# Nanobody variants against a metal-sulfur cluster biosynthetic enzyme

The starting design is a 126-residue nanobody that sits across the strands of a metal-sulfur cluster biosynthetic enzyme from Pseudomonadota. All structures and effects on binding here are computed estimates, and none has been measured.

Target sequence: MTTAPEPTGRGTLADSVRDSLRAVIDPELGENVVDLGLIYFVAVDDRSTAHVVMTTTTRGCPAVGYLKDGVERAACAVPGVAAAEVAVTYDPPWSPDMMSGPSGQRRPPAKPRFWRPW

Starting design: QVQLVETGGGLVQPGGSLRLSCTASGFIFGYYFMNWVRQAPGKGLEWLSGIAPNGHFTYYADSVKGRFTISRDNAKNTLYLQMNSLQPDDTAVYFCAKQKGIEVTSYGDLSELDYWGQGTQVTVSS

A model of the two together, with the target as the first chain:
Amino acid sequence: MTTAPEPTGRGTLADSVRDSLRAVIDPELGENVVDLGLIYFVAVDDRSTAHVVMTTTTRGCPAVGYLKDGVERAACAVPGVAAAEVAVTYDPPWSPDMMSGPSGQRRPPAKPRFWRPW
Amino acid sequence: QVQLVETGGGLVQPGGSLRLSCTASGFIFGYYFMNWVRQAPGKGLEWLSGIAPNGHFTYYADSVKGRFTISRDNAKNTLYLQMNSLQPDDTAVYFCAKQKGIEVTSYGDLSELDYWGQGTQVTVSS
């Protein structure tokens, strides 16, 4: 048995979506949402719908609607993406340790704080 | 250190239902995409379902879509699989598995799963 029929998480397209989100700038910090670690999850399903889970640096941020709309528009602009669904969460809460380097990958919390987190 | 323990397997008649649980430890459960995978007797591994870290998005293989429901309770570090309308072809060992990284751009790819439980047997038989 091979992997499931054509992975519905179309990884190459999802990478393109994640890269497109660098155009969305957090107005409080002046950095893009990907490098700030605000994008928790990106996938593209078998109907070409992009799924994005994002957060903001502060709970109750008044710019959340602006950011969510920006993420939706950026994802939809990627060729091959038919629609976007964007969810905002504060669980887990964002921390500065989630800011990524040049690769744009969200990193886990610093080891000493979360080494044995239960 | 990372541990995943599946429970809830057993013997059930065709058409029956069963709920599997997977208790996680050794990592921050709520950060990770989580998966269910099964292996039928004499068969390879089949990815069944996955769920985004916060539970907002769920994904299913065509073979189980409509019959199985994945869910999670991050406060309890527990992943669930509700299996309805079970048939003999669903007989397998069921595993929960952790996605390798916290940022995920693909799902349904078994090579992206780094830690697996020992599995729980589900047998569907008259």
């Amino acid at each position: 048995m091979t992997t499931a029929p054509e992975p519905t998480g179309r990884g190459t397209l999802a990478d393109s979506v994640r890269d497109s989100l660098r155009a969305v700038i957090d107005p409080e910090l002046g950095e893009n949402v990907v490098d700030l670690g605000l994008i928790y999850f990106v996938a593209v399903d078998d109907r070409s719908t992009a799924h994005v889970v994002m957060t903001t640096t502060t709970r109750g941020c008044p710019a959340v609607g602006y950011l969510k709309d920006g993420v939706e528009r950026a994802a939809c602009a990627v060729p091959g993406v038919a629609a976007a669904e964007v969810a905002v969460t504060y669980d887990p809460p964002w921390s500065p340790d989630m800011m990524s380097g040049p690769s744009g990958q969200r990193r886990p919390p610093a080891k000493p704080r979360f080494w044995r987190p239960w | 250190q990372v541990q995943l323990v599946e429970t809830g397997g057993g013997l059930v008649q065709p058409g029956g239902s069963l709920r599997l649980s997977c208790t996680a430890s050794g990592f921050i459960f709520g950060y990770y995409f989580m998966n269910w995978v099964r292996q039928a007797p004499g068969k390879g591994l089949e990815w069944l379902s996955g769920i985004a870290p916060n539970g907002h998005f769920t994904y299913y293989a065509d073979s189980v879509k409509g019959r199985f429901t994945i869910s999670r309770d991050n406060a309890k570090n527990t992943l669930y699989l509700q299996m309805n309308s079970l048939q003999p072809d669903d007989t397998a060992v069921y595993f929960c598995a952790k996605q390798k990284g916290i940022e995920v751009t693909s799902y349904g790819d078994l090579s992206e799963l780094d830690y697996w439980g020992q599995g729980t047997q589900v047998t569907v038989s008259s």

Numbering is sequential along each chain and follows no antibody scheme. The binder's Phe33, Ala52, Pro53, Phe57, Tyr59 and Val104 gather around target Phe41. CDR2 also covers target His51, Val53 and Ala87, while CDR1 reaches target Pro92. In CDR3, Glu103 forms a salt bridge with target Arg18, and Tyr107 lies against target Thr8, Gly9 and Ala43.

This design is the first lead. Every mutation is in the binder and is made on the current lead.

## Design 1: Y59Q and Y107L

Y59Q replaces a CDR2 tyrosine that touches target Phe41 and hydrogen-bonds to His51. Y107L replaces the ring lying against target Thr8, Gly9 and Ala43. This variant is predicted to bind far less tightly than the current lead. It cannot be placed reliably on the target, which suggests that at least one of the rings helps seat the binder.

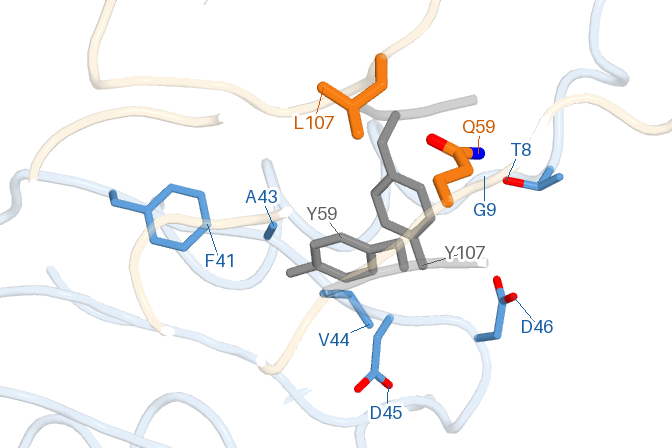
Y107L and Y59Q are shown near target Thr8, Gly9, Phe41 and Ala43, with old side chains gray, new ones orange and target residues blue. Throughout, dashed lines are the polar contacts of just the one model drawn; only those that persist from model to model count as bonds in the text.

## Design 2: G30I and Y107A

G30I enlarges a CDR1 glycine that grazes target Pro92, and Y107A removes the ring beside target Thr8, Gly9 and Ala43. Under these mutations, the computed affinity moves downward. The binding mode is uncertain, but a methyl group probably cannot cover the surface that tyrosine does.

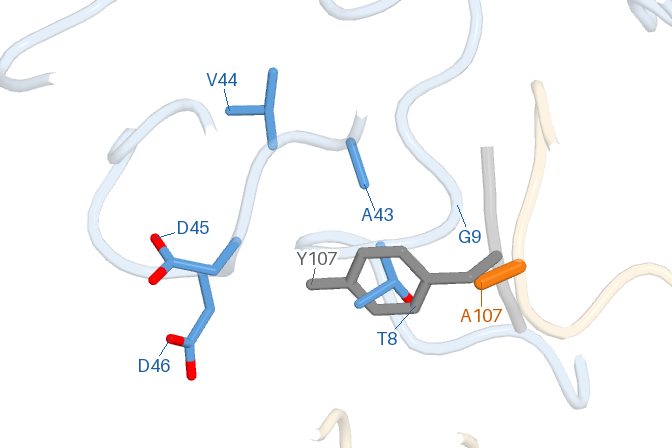
Y107A is shown with target Thr8, Gly9 and Ala43 through Asp46.

## Design 3: G30A and F33W

G30A adds a methyl group near target Pro92, while F33W enlarges a CDR1 ring that rests on target Phe41. The predicted outcome for engagement of the target is a large loss. No dependable arrangement emerges. Tryptophan may be too bulky for the cluster around target Phe41, although the alanine could contribute.

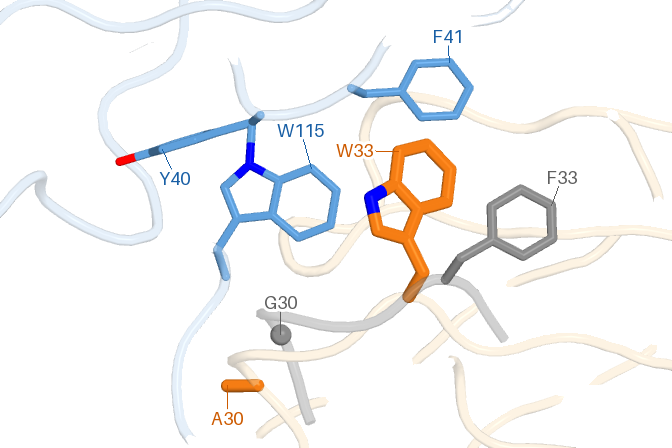
F33W and G30A are shown with target Tyr40, Phe41 and Trp115.

## Design 4: F57Q and S106I

F57Q replaces the CDR2 ring spanning target Phe41, His51, Val52, Val53, Glu85 and Ala87. S106I changes a CDR3 serine that skims target Gly11. Modelled affinity for the target worsens greatly, and the binder finds no clear seat. A flexible, polar glutamine is probably a poor substitute for a flat hydrophobic ring on these strands.

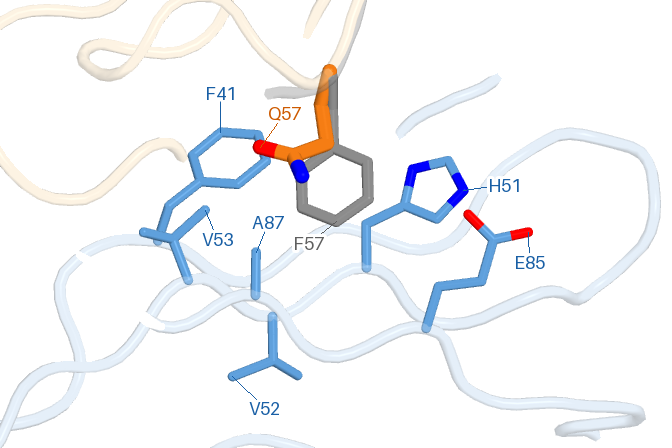
F57Q is laid onto the earlier design's pose, among target Phe41, His51, Val53, Glu85 and Ala87.

## Design 5: F57A and T105Y

F57A strips the same ring from the target's strands. T105Y replaces a CDR3 threonine that touches target Ala14 and Arg18 and hydrogen-bonds to Asp15. Versus the current lead, this design is expected to bind far worse. Its placement is unresolved, so lost packing in CDR2 and crowding at the target's helix both remain plausible causes.

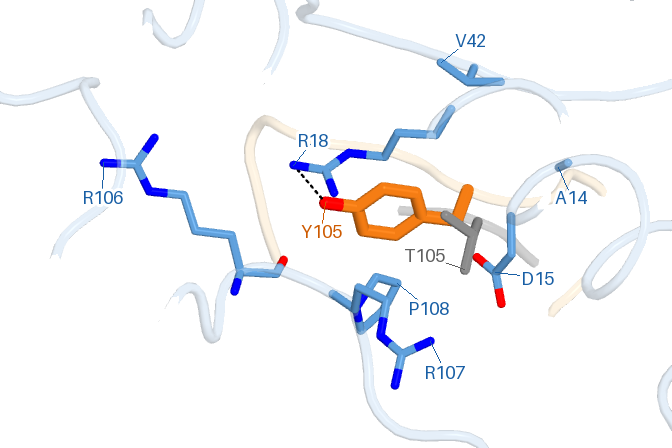
T105Y is shown near target Ala14, Asp15, Arg18 and Val42.

## Design 6: G26L and V104G

G26L changes a CDR1 glycine with no lasting target contact. V104G changes a CDR3 valine that leans on target Phe41 and shares a backbone hydrogen bond with Val42. With these mutations, the binder is predicted to bind far more avidly, and it becomes the current lead.

The pose shifts. Leu26 brushes target Phe114, and Gly104 only grazes target Phe41 and Val42. Binder Ile28, Glu103 and Tyr107 gain contacts with target Pro112, Arg106 and Asp45, respectively, while Thr105 loses its hydrogen bond to target Asp15. The new residues touch little themselves, so the benefit may be indirect, perhaps because glycine lets CDR3 settle differently.

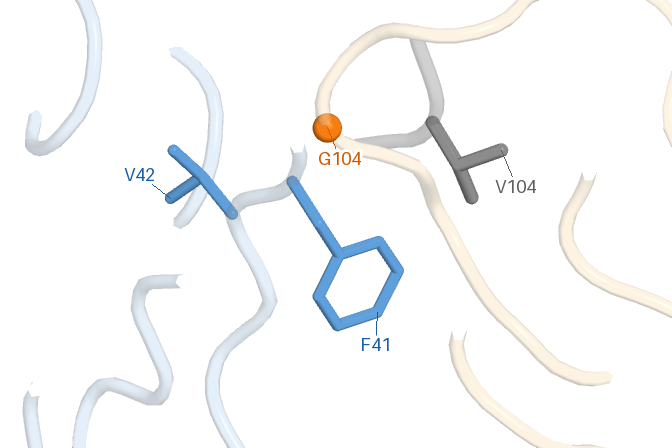
V104G is shown beside target Phe41 and Val42.

## Design 7: G30S and G104V

G30S puts serine at the glycine near target Pro92. G104V restores valine where glycine lightly meets target Phe41 and Val42. The variant is predicted to bind less tightly than the current lead.

In a shifted pose, Ser30 just reaches target Asp91 and Val104 again rests on target Phe41. Binder Thr105 regains its hydrogen bond to target Asp15, and framework Trp47 meets target Thr8. These added contacts do not explain the loss, though the result fits a preference for glycine at position 104.

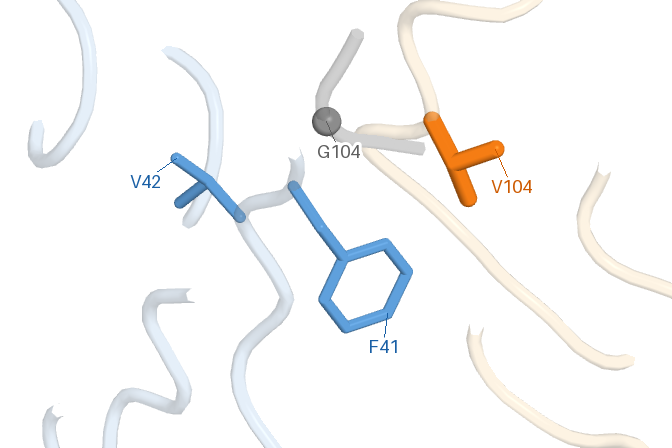
G104V is shown beside target Phe41 and Val42.

## Design 8: G30R and Y107N

G30R introduces a long, charged side chain near target Pro92. Y107N replaces the ring that now lies on target Ala43 and Asp45. Under this pair, predicted affinity falls steeply, and the complex has no trustworthy geometry. Asparagine, like leucine and alanine, may be unable to stand in for the tyrosine, though each comes with another mutation.

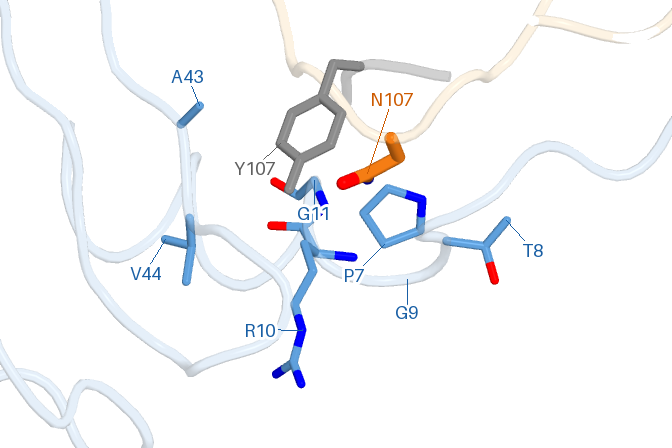
Y107N is laid onto the earlier design's pose, near target Thr8, Gly9, Ala43 and Val44.

## Design 9: G30S, H56A and I102A

G30S again changes the glycine near target Pro92, and H56A trims a CDR2 histidine resting on target Ala87. I102A shortens a CDR3 residue that touches target Arg106 and Pro108 and has a backbone hydrogen bond to that arginine. The computed outcome for binding is an improvement, and all three mutations are carried forward.

Ser30 hydrogen-bonds to target Asp91. Ala56 keeps faint contact with target Ala87, as Ala102 does with target Tyr40, Phe41 and Arg106. Binder Tyr31 now lies against target Arg106 and hydrogen-bonds to it and to the Arg107 backbone. These polar contacts may account for the gain, but no single mutation can take the credit.

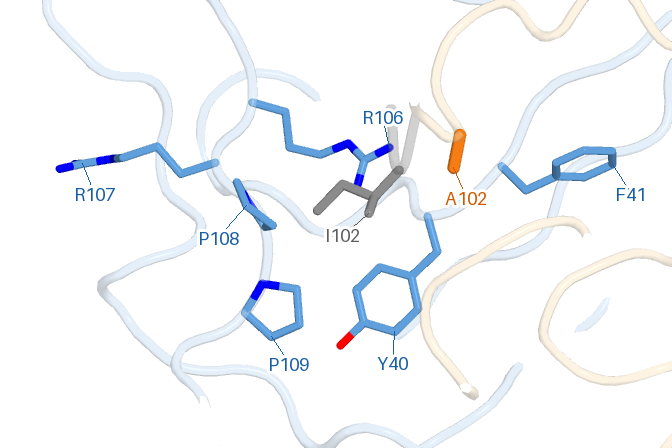
I102A is shown with target Tyr40, Phe41 and Arg106 through Pro109.

## Design 10: N54S and F57Y

N54S shortens a CDR2 residue touching target Val53 and Thr89. F57Y adds a hydroxyl to the ring over target Phe41, His51, Val53, Glu85 and Ala87. Predicted affinity for the target worsens sharply, with no convincing placement of the binder. The ring's site may have no room for a hydroxyl, or the asparagine's packing may matter.

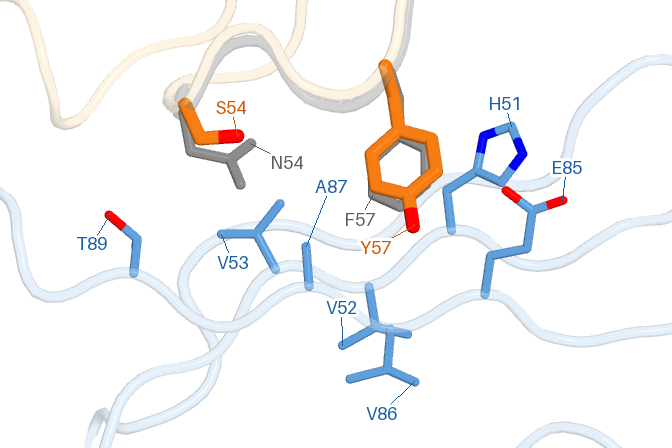
F57Y and N54S are laid onto the earlier design's pose, by target His51, Val53, Glu85, Ala87 and Thr89.

## Design 11: P53M and T105V

P53M replaces a CDR2 proline against target Phe41. T105V removes the hydroxyl from a residue whose backbone now hydrogen-bonds to that of target Val42. Versus the current lead, the design is modelled to bind far worse.

Met53 reaches target Tyr40, Phe41 and Val53, and Val105 touches target Phe41 without the backbone bond. Losing that bond, or the proline's restraint on CDR2, may outweigh the broader hydrophobic contact.

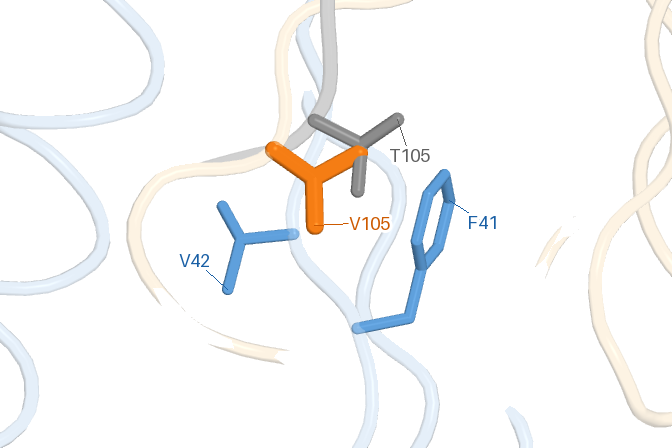
T105V is shown next to target Phe41 and Val42.

## Design 12: S30H and S106H

S30H replaces the serine bonded to target Asp91, and S106H replaces the one skimming target Gly11. With both histidines, the binder is expected to bind less avidly.

His30 keeps the hydrogen bond and also touches target Pro92. His106 rests on target Gly11 and hydrogen-bonds to Asp15. The contacts alone do not explain the decline, but the pose shifts, so the larger side chains may disturb the overall fit.

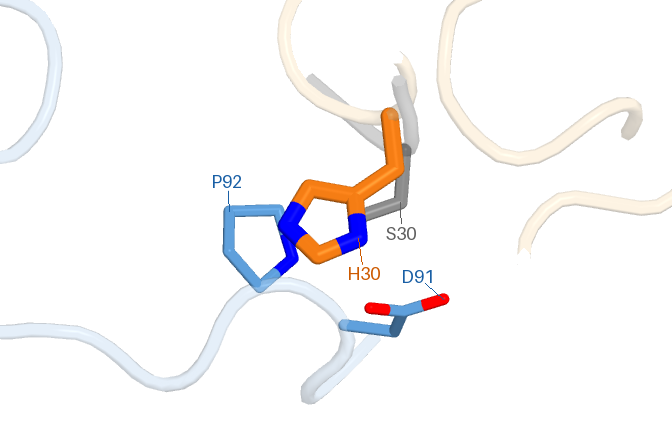
S30H is shown with target Asp91 and Pro92.

## Design 13: Y59K and T105F

Y59K puts lysine in place of the ring that engages target Phe41 and His51. T105F enlarges the residue whose backbone pairs with target Val42. This variant is predicted to bind far less tightly than the current lead, and its position is uncertain. Lysine probably cannot reproduce the ring's packing, and phenylalanine may crowd the target's strand.

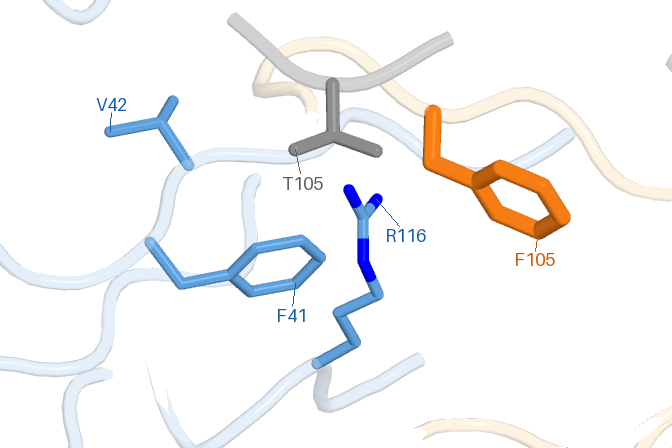
T105F is shown with target Phe41, Val42 and Arg116.

## Design 14: L26G and F33L

L26G restores glycine where leucine now touches target Trp115. F33L puts a smaller hydrophobic residue in place of the ring on target Phe41. Under these mutations, computed affinity moves upward, and the design becomes the current lead.

The pose shifts, with Leu33 still on target Phe41 and Gly26 making no steady contact. Binder Tyr107 regains target Thr8 and Gly9 and forms a backbone hydrogen bond with the latter. Binder Tyr31 loses its packing on target Arg106 and its bond to Arg107, and binder Asn54 leaves target Thr89. Leucine may fit the cluster more comfortably, consistent with the loss seen with tryptophan, though L26G could also contribute.

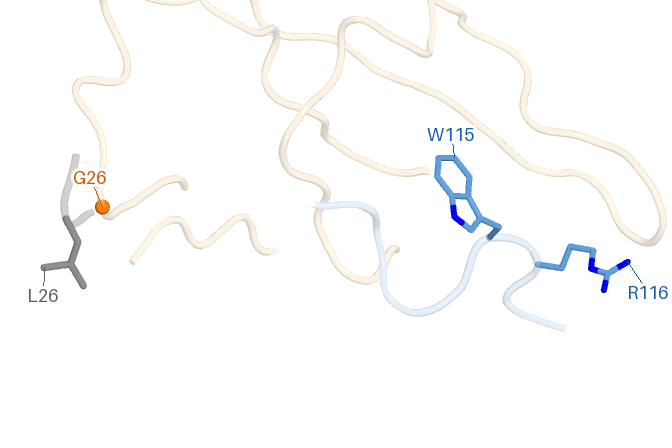
L26G is shown near target Trp115 and Arg116.

## Design 15: S30A and Y31Q

S30A removes the hydroxyl from the serine bonded to target Asp91. Y31Q replaces a CDR1 ring lying on target Tyr40 and Pro92. The predicted outcome for engagement of the target is a loss.

Ala30 only brushes target Asp91 and Pro92, and Gln31 keeps target Pro92 but not Tyr40. As the pose moves, binder Ile28 leaves target Pro92. Binder Asn54 and Phe57 regain target Thr89 and Phe41, respectively, and the Gly104 backbone bonds to target Asp15. These gains apparently do not repay what CDR1 gives up.

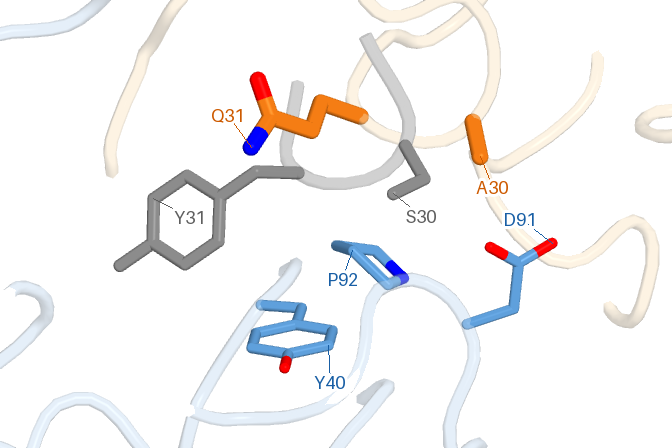
Y31Q and S30A are shown with target Tyr40, Asp91 and Pro92.

## Design 16: Y32R, Y59M and T105Y

Y32R changes a CDR1 tyrosine with no persistent target contact. Y59M replaces the ring on target Phe41 and His51, and T105Y enlarges a threonine now resting on target Phe41. Modelled affinity worsens greatly, and no reliable complex emerges. Methionine lacks both the ring and the hydroxyl of Tyr59, a plausible cause, though either other mutation could share the blame.

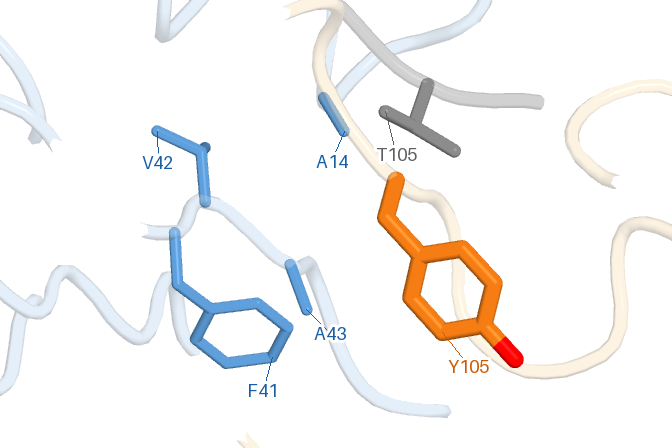
T105Y is shown among target Ala14, Phe41, Val42 and Ala43.

## The highest-ranked design

Design 14 ranks highest and is predicted to bind far better than the start, from which it differs by G30S, F33L, H56A, I102A and V104G.

Final sequence: QVQLVETGGGLVQPGGSLRLSCTASGFIFSYYLMNWVRQAPGKGLEWLSGIAPNGAFTYYADSVKGRFTISRDNAKNTLYLQMNSLQPDDTAVYFCAKQKGAEGTSYGDLSELDYWGQGTQVTVSS

Its interface is modelled with confidence. Beyond the CDR contacts, framework Leu45 and Trp116 meet target Trp115 and Pro112, respectively, and framework Gln39 hydrogen-bonds to the backbone of target Arg116.

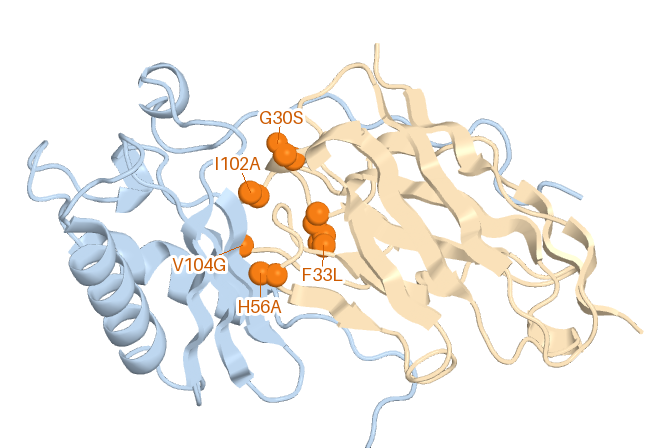
The whole final complex is shown with the target pale blue, the binder pale orange and the side chains that differ from the start as orange spheres.

## What this target wants from a binder

The predictions favor a compact hydrophobic cluster around target Phe41, formed by binder Leu33, Ala52, Pro53, Tyr59 and Thr105. Aromatic side chains appear to carry much of the interface. Binder Phe57 covers target His51, Val53, Glu85 and Ala87, while binder Tyr59 hydrogen-bonds to target His51. Binder Tyr107 spans target Thr8, Gly9, Ala43 and Asp45 and bonds to the Asp46 backbone.

In CDR1, they favor a small hydrogen-bonding serine at position 30 facing target Asp91, with Tyr31 against target Tyr40 and Pro92. Small residues suit binder positions 56, 102 and 104.

The predictions disfavor designs that replace binder Phe57, Tyr59, Thr105 or Tyr107, or that put larger side chains at positions 33, 53 or 106. Because every design combines mutations, these preferences are inferences. Added contacts alone are a poor guide here, since several designs gain them while losing predicted affinity.